Nanobody design against a DUF1905 domain-containing protein

The target was a DUF1905 domain-containing protein from Actinomycetes, and the sequence used may represent a single domain of it. The binder was a nanobody, numbered here sequentially along its chain rather than by an antibody convention. All structures and binding outcomes below came from computation, and none was measured.

Target sequence: MTYELRLPADFGDYAWEVEAKGWFPADVTAPDGTTYRVTFYDPVRLRHDVEADLAAGRTVPIARLIVVERVTADHMARAVARLPESFFR

Starting nanobody: DVQLVESGGGVVQPGGSLRLSCVASGYTFSLDSIGWYRQAPGKEREKVAHILSDGLTLYADSAKGRFTISRDESKNTVYLQMNSLRPEDTAAYYCRALEDYYFRQYWGQGTLVTVSS

Here is the predicted structure of the unmutated complex.
């Protein structure tokens, strides 16, 4: 495996809020131990946040964006497992 | 560090109303959410109502239509308005804040709500 998703140990307590919100920042660990901060969005939350900020005259810089169908531990982990090496370059 | 102080619990008759308050202090970071869980004697803790940093509200099915969560940013206070109370709403009610960077959880001490005739 090239990259691993790292979730807080107590993620299960609030996973329901994360899925309902459709947004979660997380750590991804490379095989060499380097940790990267990524941002997960579902499409609905992403559109909402982008449209709200643009309507307010702001830009929305989103570093290392990963869009998933649902922001759940399983969808996030599968997305991380399929990341290309170039994603963090 | 974050401190959460609940108040507003008490004894009410079925059909009555209560408003719970949670005053948050001691933080310099953004919260992702703040809200309420409850635990009846001998039962698992369950979600009730939460308000997210962008104002989105989430309700458990058992609370929807009867409870309303709101926030007063000027007082760092979150309210739970509980209407049409039923005996099954009897529980200790806990405020919980969720920090938005590492998603650390912070819990209050709880306030008791008893709904009985």
């Amino acid at each position: 495996m090239t990259y691993e998703l790292r979730l807080p140990a107590d993620f299960g307590d609030y996973a329901w809020e994360v899925e309902a919100k459709g947004w979660f920042p997380a750590d991804v660990t490379a095989p060499d131990g380097t940790t990267y901060r990524v941002t997960f969005y579902d499409p609905v939350r992403l559109r909402h946040d982008v449209e709200a900020d643009l309507a307010a005259g702001r830009t929305v810089p989103i570093a290392r964006l990963i869009v998933v169908e649902r922001v759940t531990a399983d969808h996030m982990a599968r997305a991380v497992a399929r990341l290309p090496e170039s994603f963090f370059r | 560090d974050v401190q959460l102080v609940e108040s507003g619990g008490g004894v009410v008759q079925p059909g009555g109303s209560l408003r719970l308050s949670c005053v948050a202090s001691g933080y310099t970071f953004s919260l992702d959410s703040i809200g309420w869980y409850r635990q009846a004697p001998g039962k698992e803790r369950e979600k009730v109502a939460h308000i997210l940093s962008d104002g989105l509200t989430l309700y458990a099915d058992s609370a929807k239509g009867r409870f309303t969560i709101s926030r007063d940013e000027s007082k760092n206070t979150v309210y739970l308005q509980m209407n049409s109370l039923r005996p099954e709403d009897t529980a200790a009610y806990y405020c919980r804040a969720l920090e938005d960077y590492y998603f650390r959880q912070y819990w209050g001490q709880g306030t008791l709500v008893t709904v009985s005739s």

The site on the target centred on a helical stretch carrying Asp13, Tyr14, Trp16, Glu17, Val18, Ala20 and Lys21. Beside it lay strand residues Trp23 through Asp27 and Arg37, loop residues Pro8 and Asp10, and the helical Arg45. The surface thus mixed aromatic rings with charges of both signs.

In the starting model, the nanobody's CDR1, CDR2 and framework mainly faced the helical stretch, while CDR3 extended from there to the strands. Each candidate was built on the best design so far, called the template, and compared with it.

Candidate 1. Three substitutions were made in CDR3: Asp100 to Ile, Tyr102 to Arg and Gln105 to Leu. Asp100 had only grazed the target's Trp23 and Pro25, and Tyr102 had brushed Pro8 and Arg37. Gln105 had hydrogen-bonded to Asp10 and Asp13 and rested against Asp13 and Tyr14. Together the changes were predicted to boost binding, and this candidate became the template. Ile100 settled against the target's Trp23, Phe24 and Pro25, Leu105 lay on Tyr14, and Arg102 made no lasting contact. The binder's Arg96 also gained a hydrogen bond to the backbone of Asp13, although some hydrogen bonds elsewhere disappeared. Covering aromatic surface with nonpolar side chains probably outweighed the lost polar contacts, but no substitution could be credited individually.

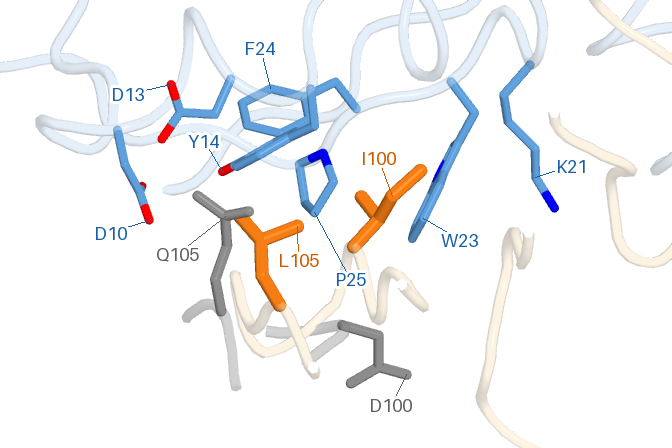
Gln105 to Leu and Asp100 to Ile near the target's Asp13, Tyr14, Trp23, Phe24 and Pro25, with old side chains in gray, new ones in orange and target residues in blue. The close-ups each come from a single predicted structure, whose polar contacts are dashed; only those that persist from model to model count as bonds in the text.

Candidate 2. Leu58 to Pro in CDR2 was combined with Phe103 to Tyr and Leu105 to Phe in CDR3. Leu58 had covered the target's Trp16, Glu17 and Ala20, Phe103 had lain against Pro8, Phe24 and Pro25, and Leu105 had touched Tyr14. This set was predicted to diminish binding, so the template stayed. Tyr103 added a hydrogen bond to the backbone of Pro25, and Phe105 spread across Asp10, Asp13 and Tyr14, but Pro58 reached only Ala20. Uncovering Trp16 may have been costly, as may placing a nonpolar ring beside carboxylates.

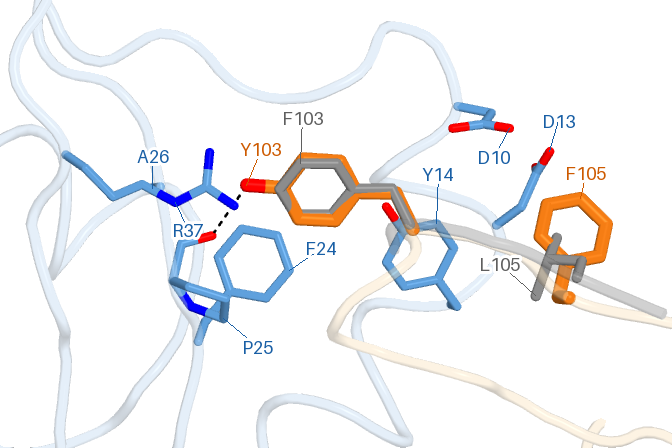
Phe103 to Tyr and Leu105 to Phe, with the target's Asp10, Asp13, Tyr14, Phe24 and Pro25.

Candidate 3. The only substitution was Leu98 to Tyr, at a CDR3 position that had nestled against the target's Tyr14 and Glu17. It was predicted to diminish binding sharply and was dropped. The complex could no longer be modelled reliably, leaving no new contacts to examine. Leucine probably fitted a confined space against the helix that could not accommodate a longer, rigid ring.

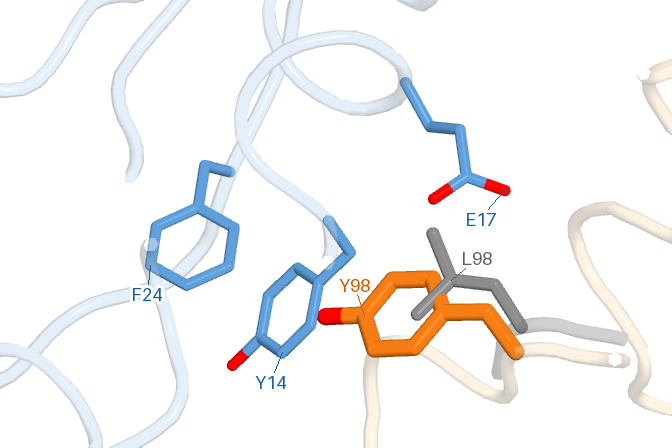
Leu98 to Tyr, with the target's Tyr14, Glu17 and Phe24.

Candidate 4. Tyr59 to Phe removed a hydroxyl from a CDR2 residue that had made only glancing contact with the target's Trp16. Predicted binding was essentially unchanged, and the template was retained. Phe59 had no persistent contact with the target, which suggested that the hydroxyl contributed little to the interface.

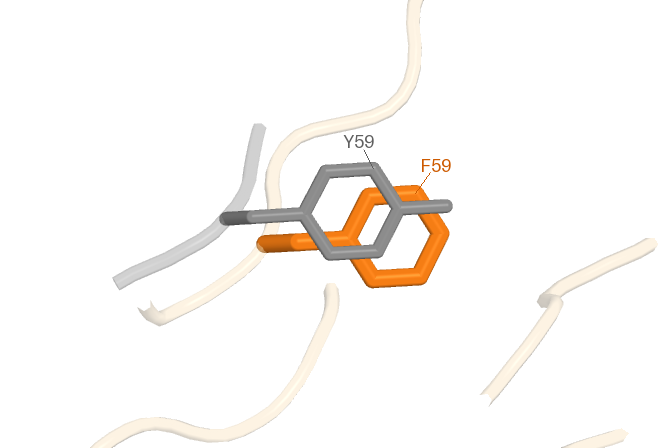
Tyr59 to Phe, with no target residue near enough to be drawn.

Candidate 5. Leu56 to Glu in CDR2 accompanied Phe103 to Ile and Leu105 to Ser in CDR3. Leu56 had rested on the target's Ala20, Phe103 on Pro8, Phe24 and Pro25, and Leu105 on Tyr14. The combination was predicted to diminish binding greatly and was not kept. No trustworthy bound arrangement emerged. Each change made a nonpolar side chain smaller or more polar, so the binder may have lost its hold in several places at once.

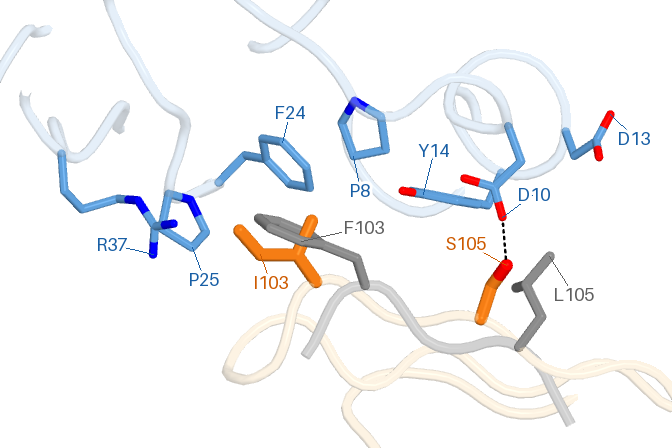
Phe103 to Ile and Leu105 to Ser, with the target's Pro8, Tyr14, Phe24 and Pro25.

Candidate 6. The substitutions were Ser33 to Asn in CDR1, Leu52 to Met in CDR2 and Leu98 to Ile in CDR3. Ser33 had hydrogen-bonded to the target's Glu17, Leu52 had leaned on Ala20 and Lys21, and Leu98 had met Tyr14 and Glu17. Although chemically conservative, the changes were predicted to diminish binding severely, and the template stood. The binder's placement became uncertain. All three positions faced the helix, where a close fit could have been upset by added length or altered branching.

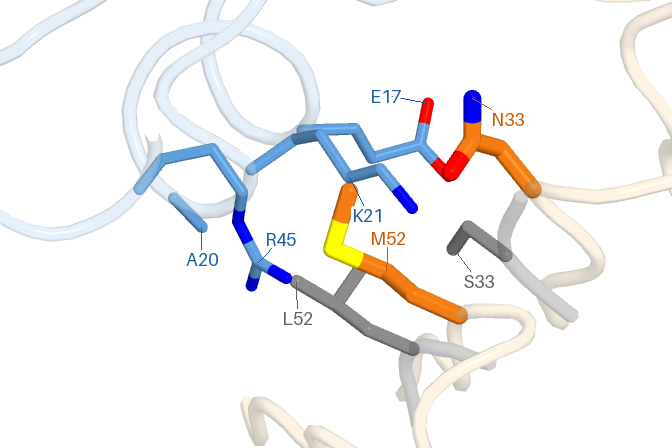
Leu52 to Met and Ser33 to Asn, with the target's Glu17, Ala20, Lys21 and Arg45.

Candidate 7. Phe103 to Tyr was made alone, adding a hydroxyl to the CDR3 ring that had contacted the target's Pro8, Phe24 and Pro25. This substitution was predicted to boost binding and was carried forward in the new template. Tyr103 stayed against Pro8 and Phe24 and formed a hydrogen bond to the backbone of Pro25, while the binder's Leu52 lost touch with Ala20. Tyrosine probably suited the spot because it preserved the aromatic face while satisfying an exposed backbone group. The result also suggested that the setback in candidate 2 had involved Pro58, Phe105 or both.

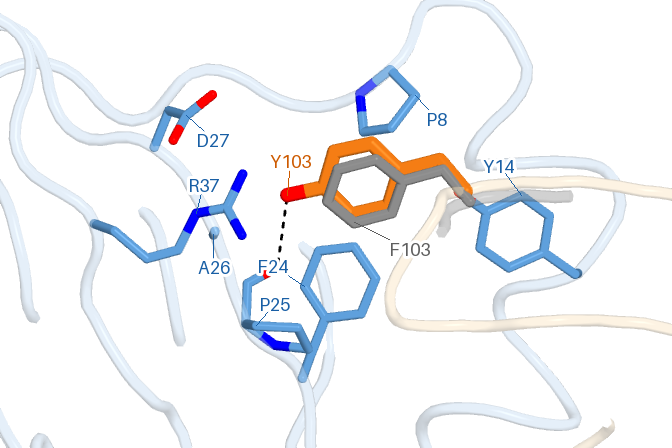
Phe103 to Tyr, with the target's Pro8, Phe24, Pro25 and Ala26.

Candidate 8. His50 to Glu and Ser53 to Gln in CDR2 were joined by Leu98 to Arg in CDR3. His50 had lain against the target's Trp16 and hydrogen-bonded to Glu17, Ser53 had skimmed Lys21, and Leu98 had contacted Tyr14 and Glu17. The trio was predicted to diminish binding steeply and was set aside. Without a dependable model of the complex, the cause remained open. Glu50 could have repelled the target's Glu17, and Arg98 would have brought a long, charged chain into space that suited leucine.

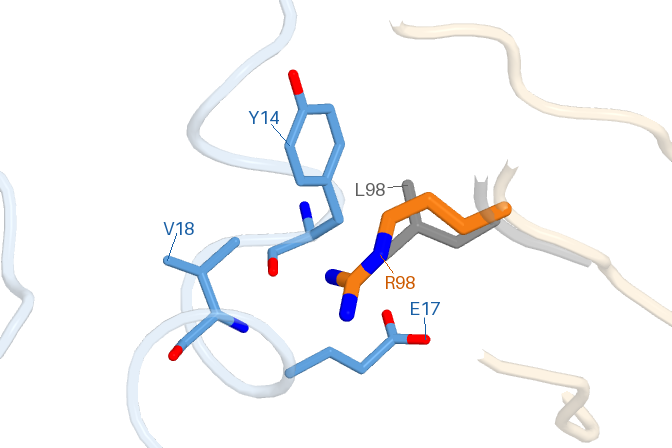
Leu98 to Arg, overlaid on the earlier design's pose, with the target's Tyr14, Glu17 and Val18.

Candidate 9. This candidate carried Leu58 to Val in CDR2, with Arg96 to Thr and Leu98 to Gln in CDR3. The leucines had flanked the target's Glu17, with Leu58 toward Trp16 and Ala20 and Leu98 toward Tyr14. Arg96 had formed a salt bridge with Glu17 and a hydrogen bond to the backbone of Asp13. These changes were predicted to diminish binding by a wide margin, and none was adopted. The binder found no convincing position on the target. Threonine could not replace arginine's charge or reach, and the other changes probably weakened the nonpolar contacts around it.

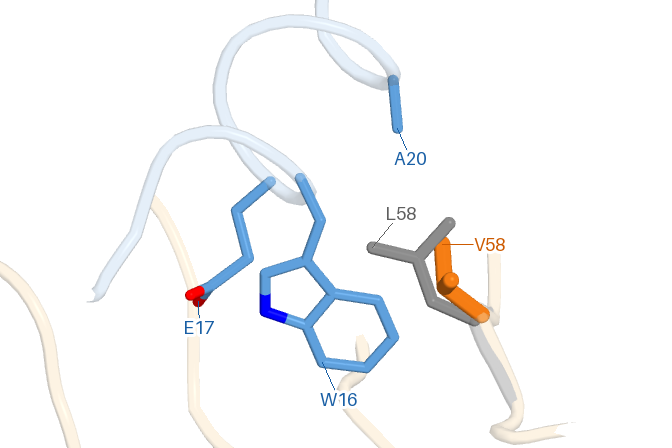
Leu58 to Val, overlaid on the earlier design's pose, with the target's Trp16, Glu17 and Ala20.

Candidate 10. CDR3 received Ile100 to Lys, Tyr103 to Ile and Leu105 to Arg. Ile100 had covered the target's Trp23, Phe24 and Pro25, Tyr103 had engaged Pro8, Phe24 and the Pro25 backbone, and Leu105 had rested on Tyr14. The template remained, because the set was predicted to diminish binding heavily. No reliable complex was obtained. Introducing charges along a largely nonpolar patch while removing the tyrosine ring was a plausible cause.

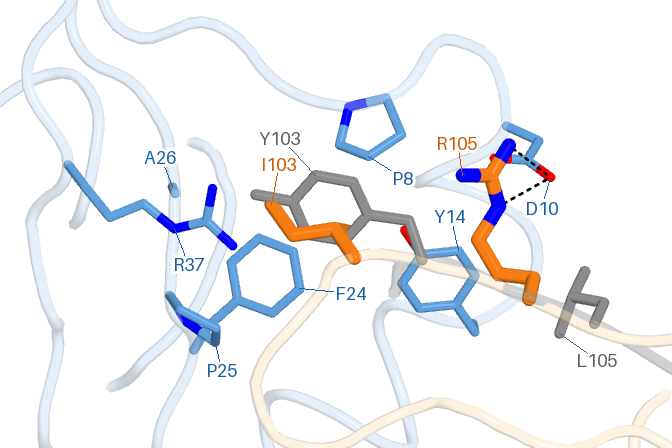
Tyr103 to Ile and Leu105 to Arg, with the target's Pro8, Asp10, Tyr14, Phe24 and Pro25.

Candidate 11. Leu52 to Ala shortened a CDR2 side chain that had lain along the target's Lys21. By itself, this was predicted to diminish binding substantially, so leucine was kept. Ala52 no longer held contact with the target, and the binder's Ser33 and His50 lost their hydrogen bonds to Glu17, although framework Tyr37 gained one. Leucine therefore seemed both to cover the hydrocarbon part of the lysine and to steady the nearby polar network.

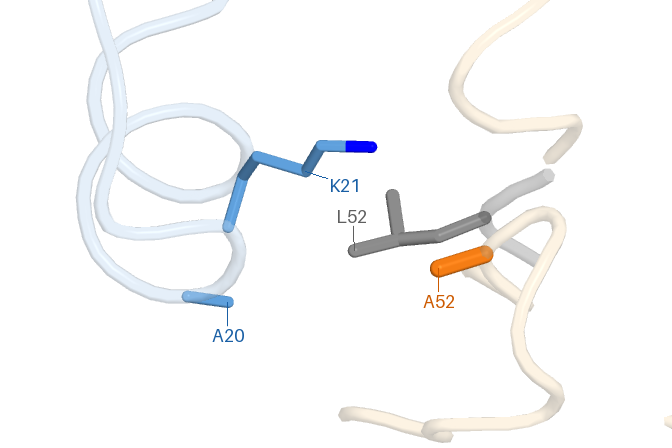
Leu52 to Ala, with the target's Ala20 and Lys21.

Candidate 12. Asp32 to Asn in CDR1 came with Tyr103 to Leu and Leu105 to Met in CDR3. Asp32 had formed a salt bridge with the target's Lys21, Tyr103 had contacted Pro8, Phe24 and the Pro25 backbone, and Leu105 had touched Tyr14. The changes were predicted to diminish binding strongly and went no further. The model offered no credible binding geometry. Neutralizing the aspartate and removing the tyrosine could each have contributed.

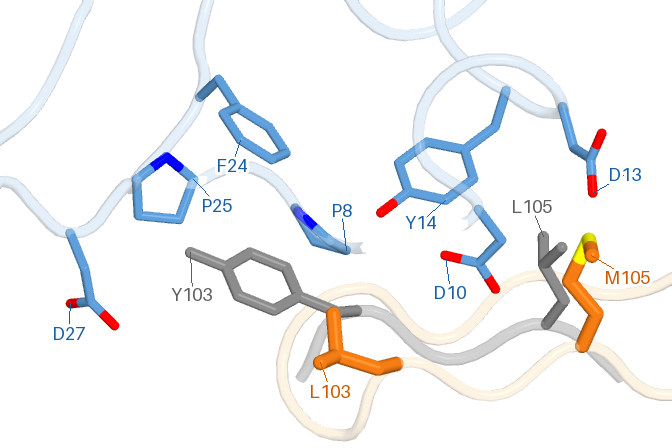
Tyr103 to Leu and Leu105 to Met, with the target's Pro8, Tyr14, Phe24 and Pro25.

Candidate 13. Consecutive CDR3 positions were changed: Tyr103 to Ile, Arg104 to Lys and Leu105 to Arg. Tyr103 had met the target's Pro8, Phe24 and Pro25 backbone, Arg104 had made no sustained contact, and Leu105 had leaned on Tyr14. Here the changes were predicted to diminish binding markedly, leaving the template in place. Arg105 formed a salt bridge with Asp10 and still touched Tyr14, while Lys104 remained unengaged. Ile103, however, retained only Pro8, and the binder's Arg96 lost its bond to the Asp13 backbone. The new charge pair apparently could not offset these losses.

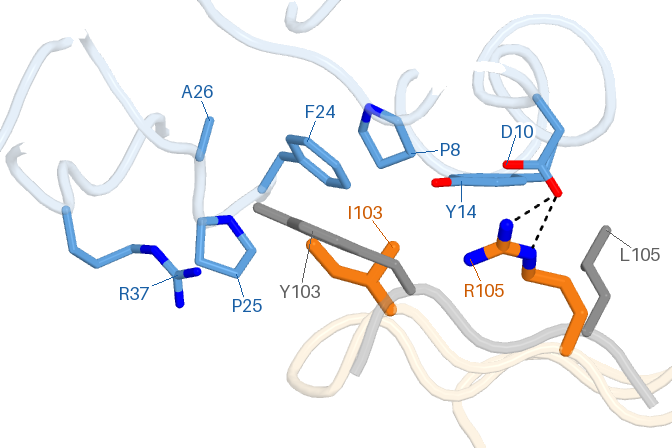
Tyr103 to Ile and Leu105 to Arg, with the target's Pro8, Asp10, Tyr14 and Phe24.

Candidate 14. Ser53 to Glu and Asp54 to Glu in CDR2 were paired with Tyr103 to Ile in CDR3. Ser53 had lightly touched the target's Lys21, Asp54 had formed a salt bridge with Arg45, and Tyr103 had engaged Pro8, Phe24 and the Pro25 backbone. This combination was predicted to diminish binding and was not carried forward. Both glutamates formed salt bridges with Lys21, and Glu54 also paired with Arg45. Ile103 touched Pro8, Tyr14 and Phe24 but could not supply the hydrogen bond. The loss was milder than in other candidates bearing Ile103, perhaps because the acids compensated or because Leu105 was retained.

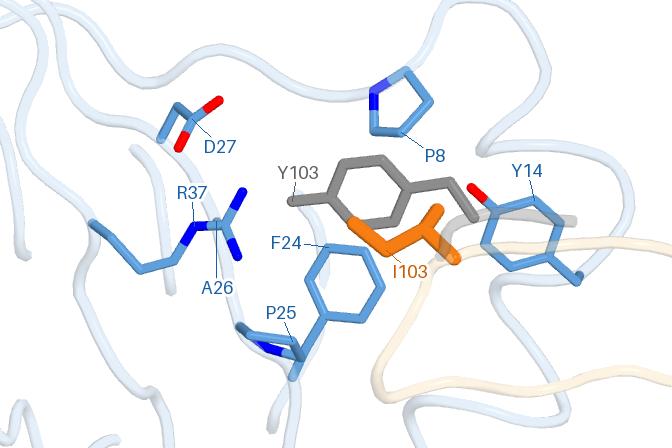
Tyr103 to Ile, with the target's Pro8, Tyr14, Phe24 and Pro25.

Candidate 15. Each CDR received a substitution: Asp32 to Val, Leu58 to Asn and Leu98 to Val. Asp32 had paired with the target's Lys21, Leu58 had covered Trp16, Glu17 and Ala20, and Leu98 had sat against Tyr14 and Glu17. Jointly they were predicted to diminish binding drastically, and the template was unchanged. The bound arrangement could not be established. Losing a salt bridge along with nonpolar bulk on both sides of Glu17 probably left the helix poorly held.

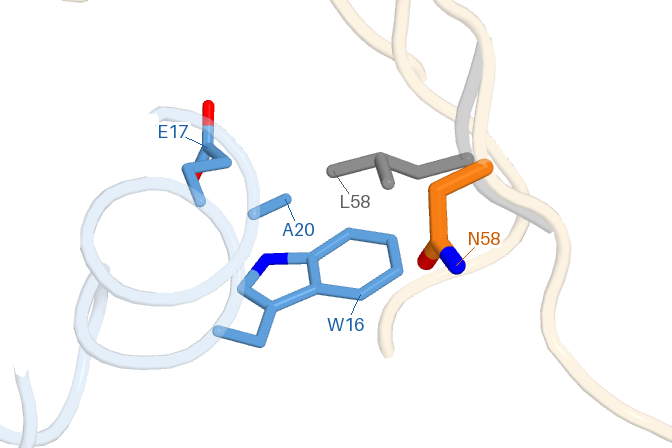
Leu58 to Asn, overlaid on the earlier design's pose, with the target's Trp16, Glu17 and Ala20.

Candidate 16. Tyr103 to Met alone replaced the CDR3 residue that had lain on the target's Pro8 and Phe24 and bonded to the Pro25 backbone. Methionine was predicted to diminish binding greatly, and tyrosine stayed. Met103 still touched Pro8 and Phe24 but lacked the hydrogen bond. Farther away, the binder's Tyr37 and His50 lost hydrogen bonds to Asp13 and Glu17, respectively, while Ser53 gained one to Lys21. A rigid aromatic ring may therefore have helped position the whole binder in a way that a flexible chain could not.

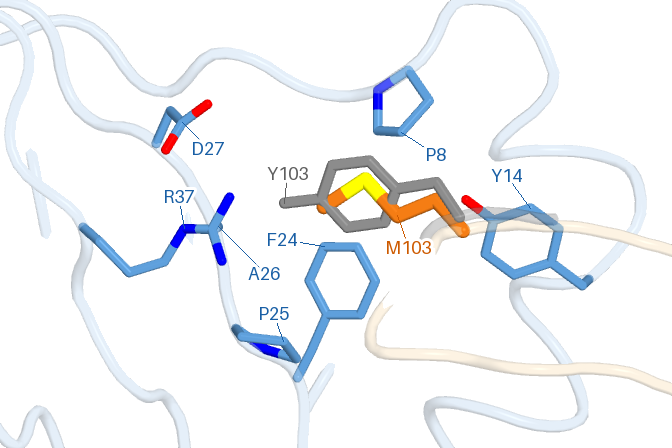
Tyr103 to Met, with the target's Pro8, Phe24, Pro25 and Ala26.

The best design overall was candidate 7, which carried Asp100 to Ile, Tyr102 to Arg, Phe103 to Tyr and Gln105 to Leu. Its interface was modelled with confidence, and it was predicted to bind far better than the starting nanobody.

Final nanobody: DVQLVESGGGVVQPGGSLRLSCVASGYTFSLDSIGWYRQAPGKEREKVAHILSDGLTLYADSAKGRFTISRDESKNTVYLQMNSLRPEDTAAYYCRALEIYRYRLYWGQGTLVTVSS

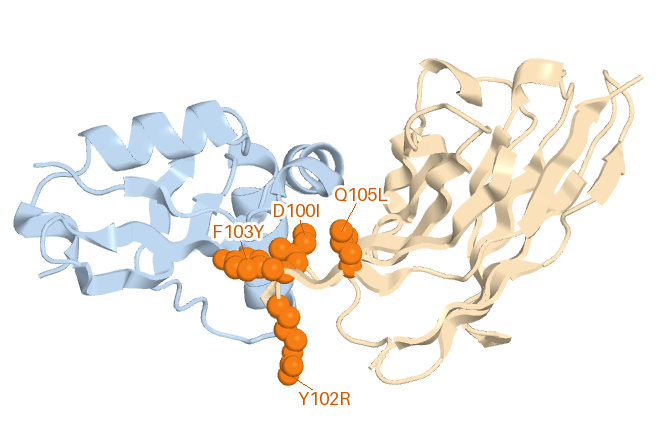
The whole final complex, with the target in pale blue, the binder in pale orange and side chains that differ from the start as orange spheres.

Against this target, the predictions favored a nonpolar CDR3 surface over Pro8, Tyr14 and the Trp23 to Pro25 strand. Binder position 103 did best with tyrosine, which offered both a ring and a hydrogen bond to the target's backbone. Ile100 and Leu105 completed that surface, though they were only tested alongside other changes. Along the helix, single substitutions supported leucine at binder positions 52 and 98, and combined ones were consistent with leucine at 58.

The favored design also kept the binder's Ser33, His50 and Arg96 around the target's Glu17, framework Tyr37 and Lys47 at Trp16, and Asp32 and Asp54 opposite Lys21 and Arg45. The predictions argued against shrinking Leu52, putting a bulky ring at 98 or using a nonaromatic side chain at 103, and extra salt bridges did not make up for the loss in candidates that gave up Tyr103.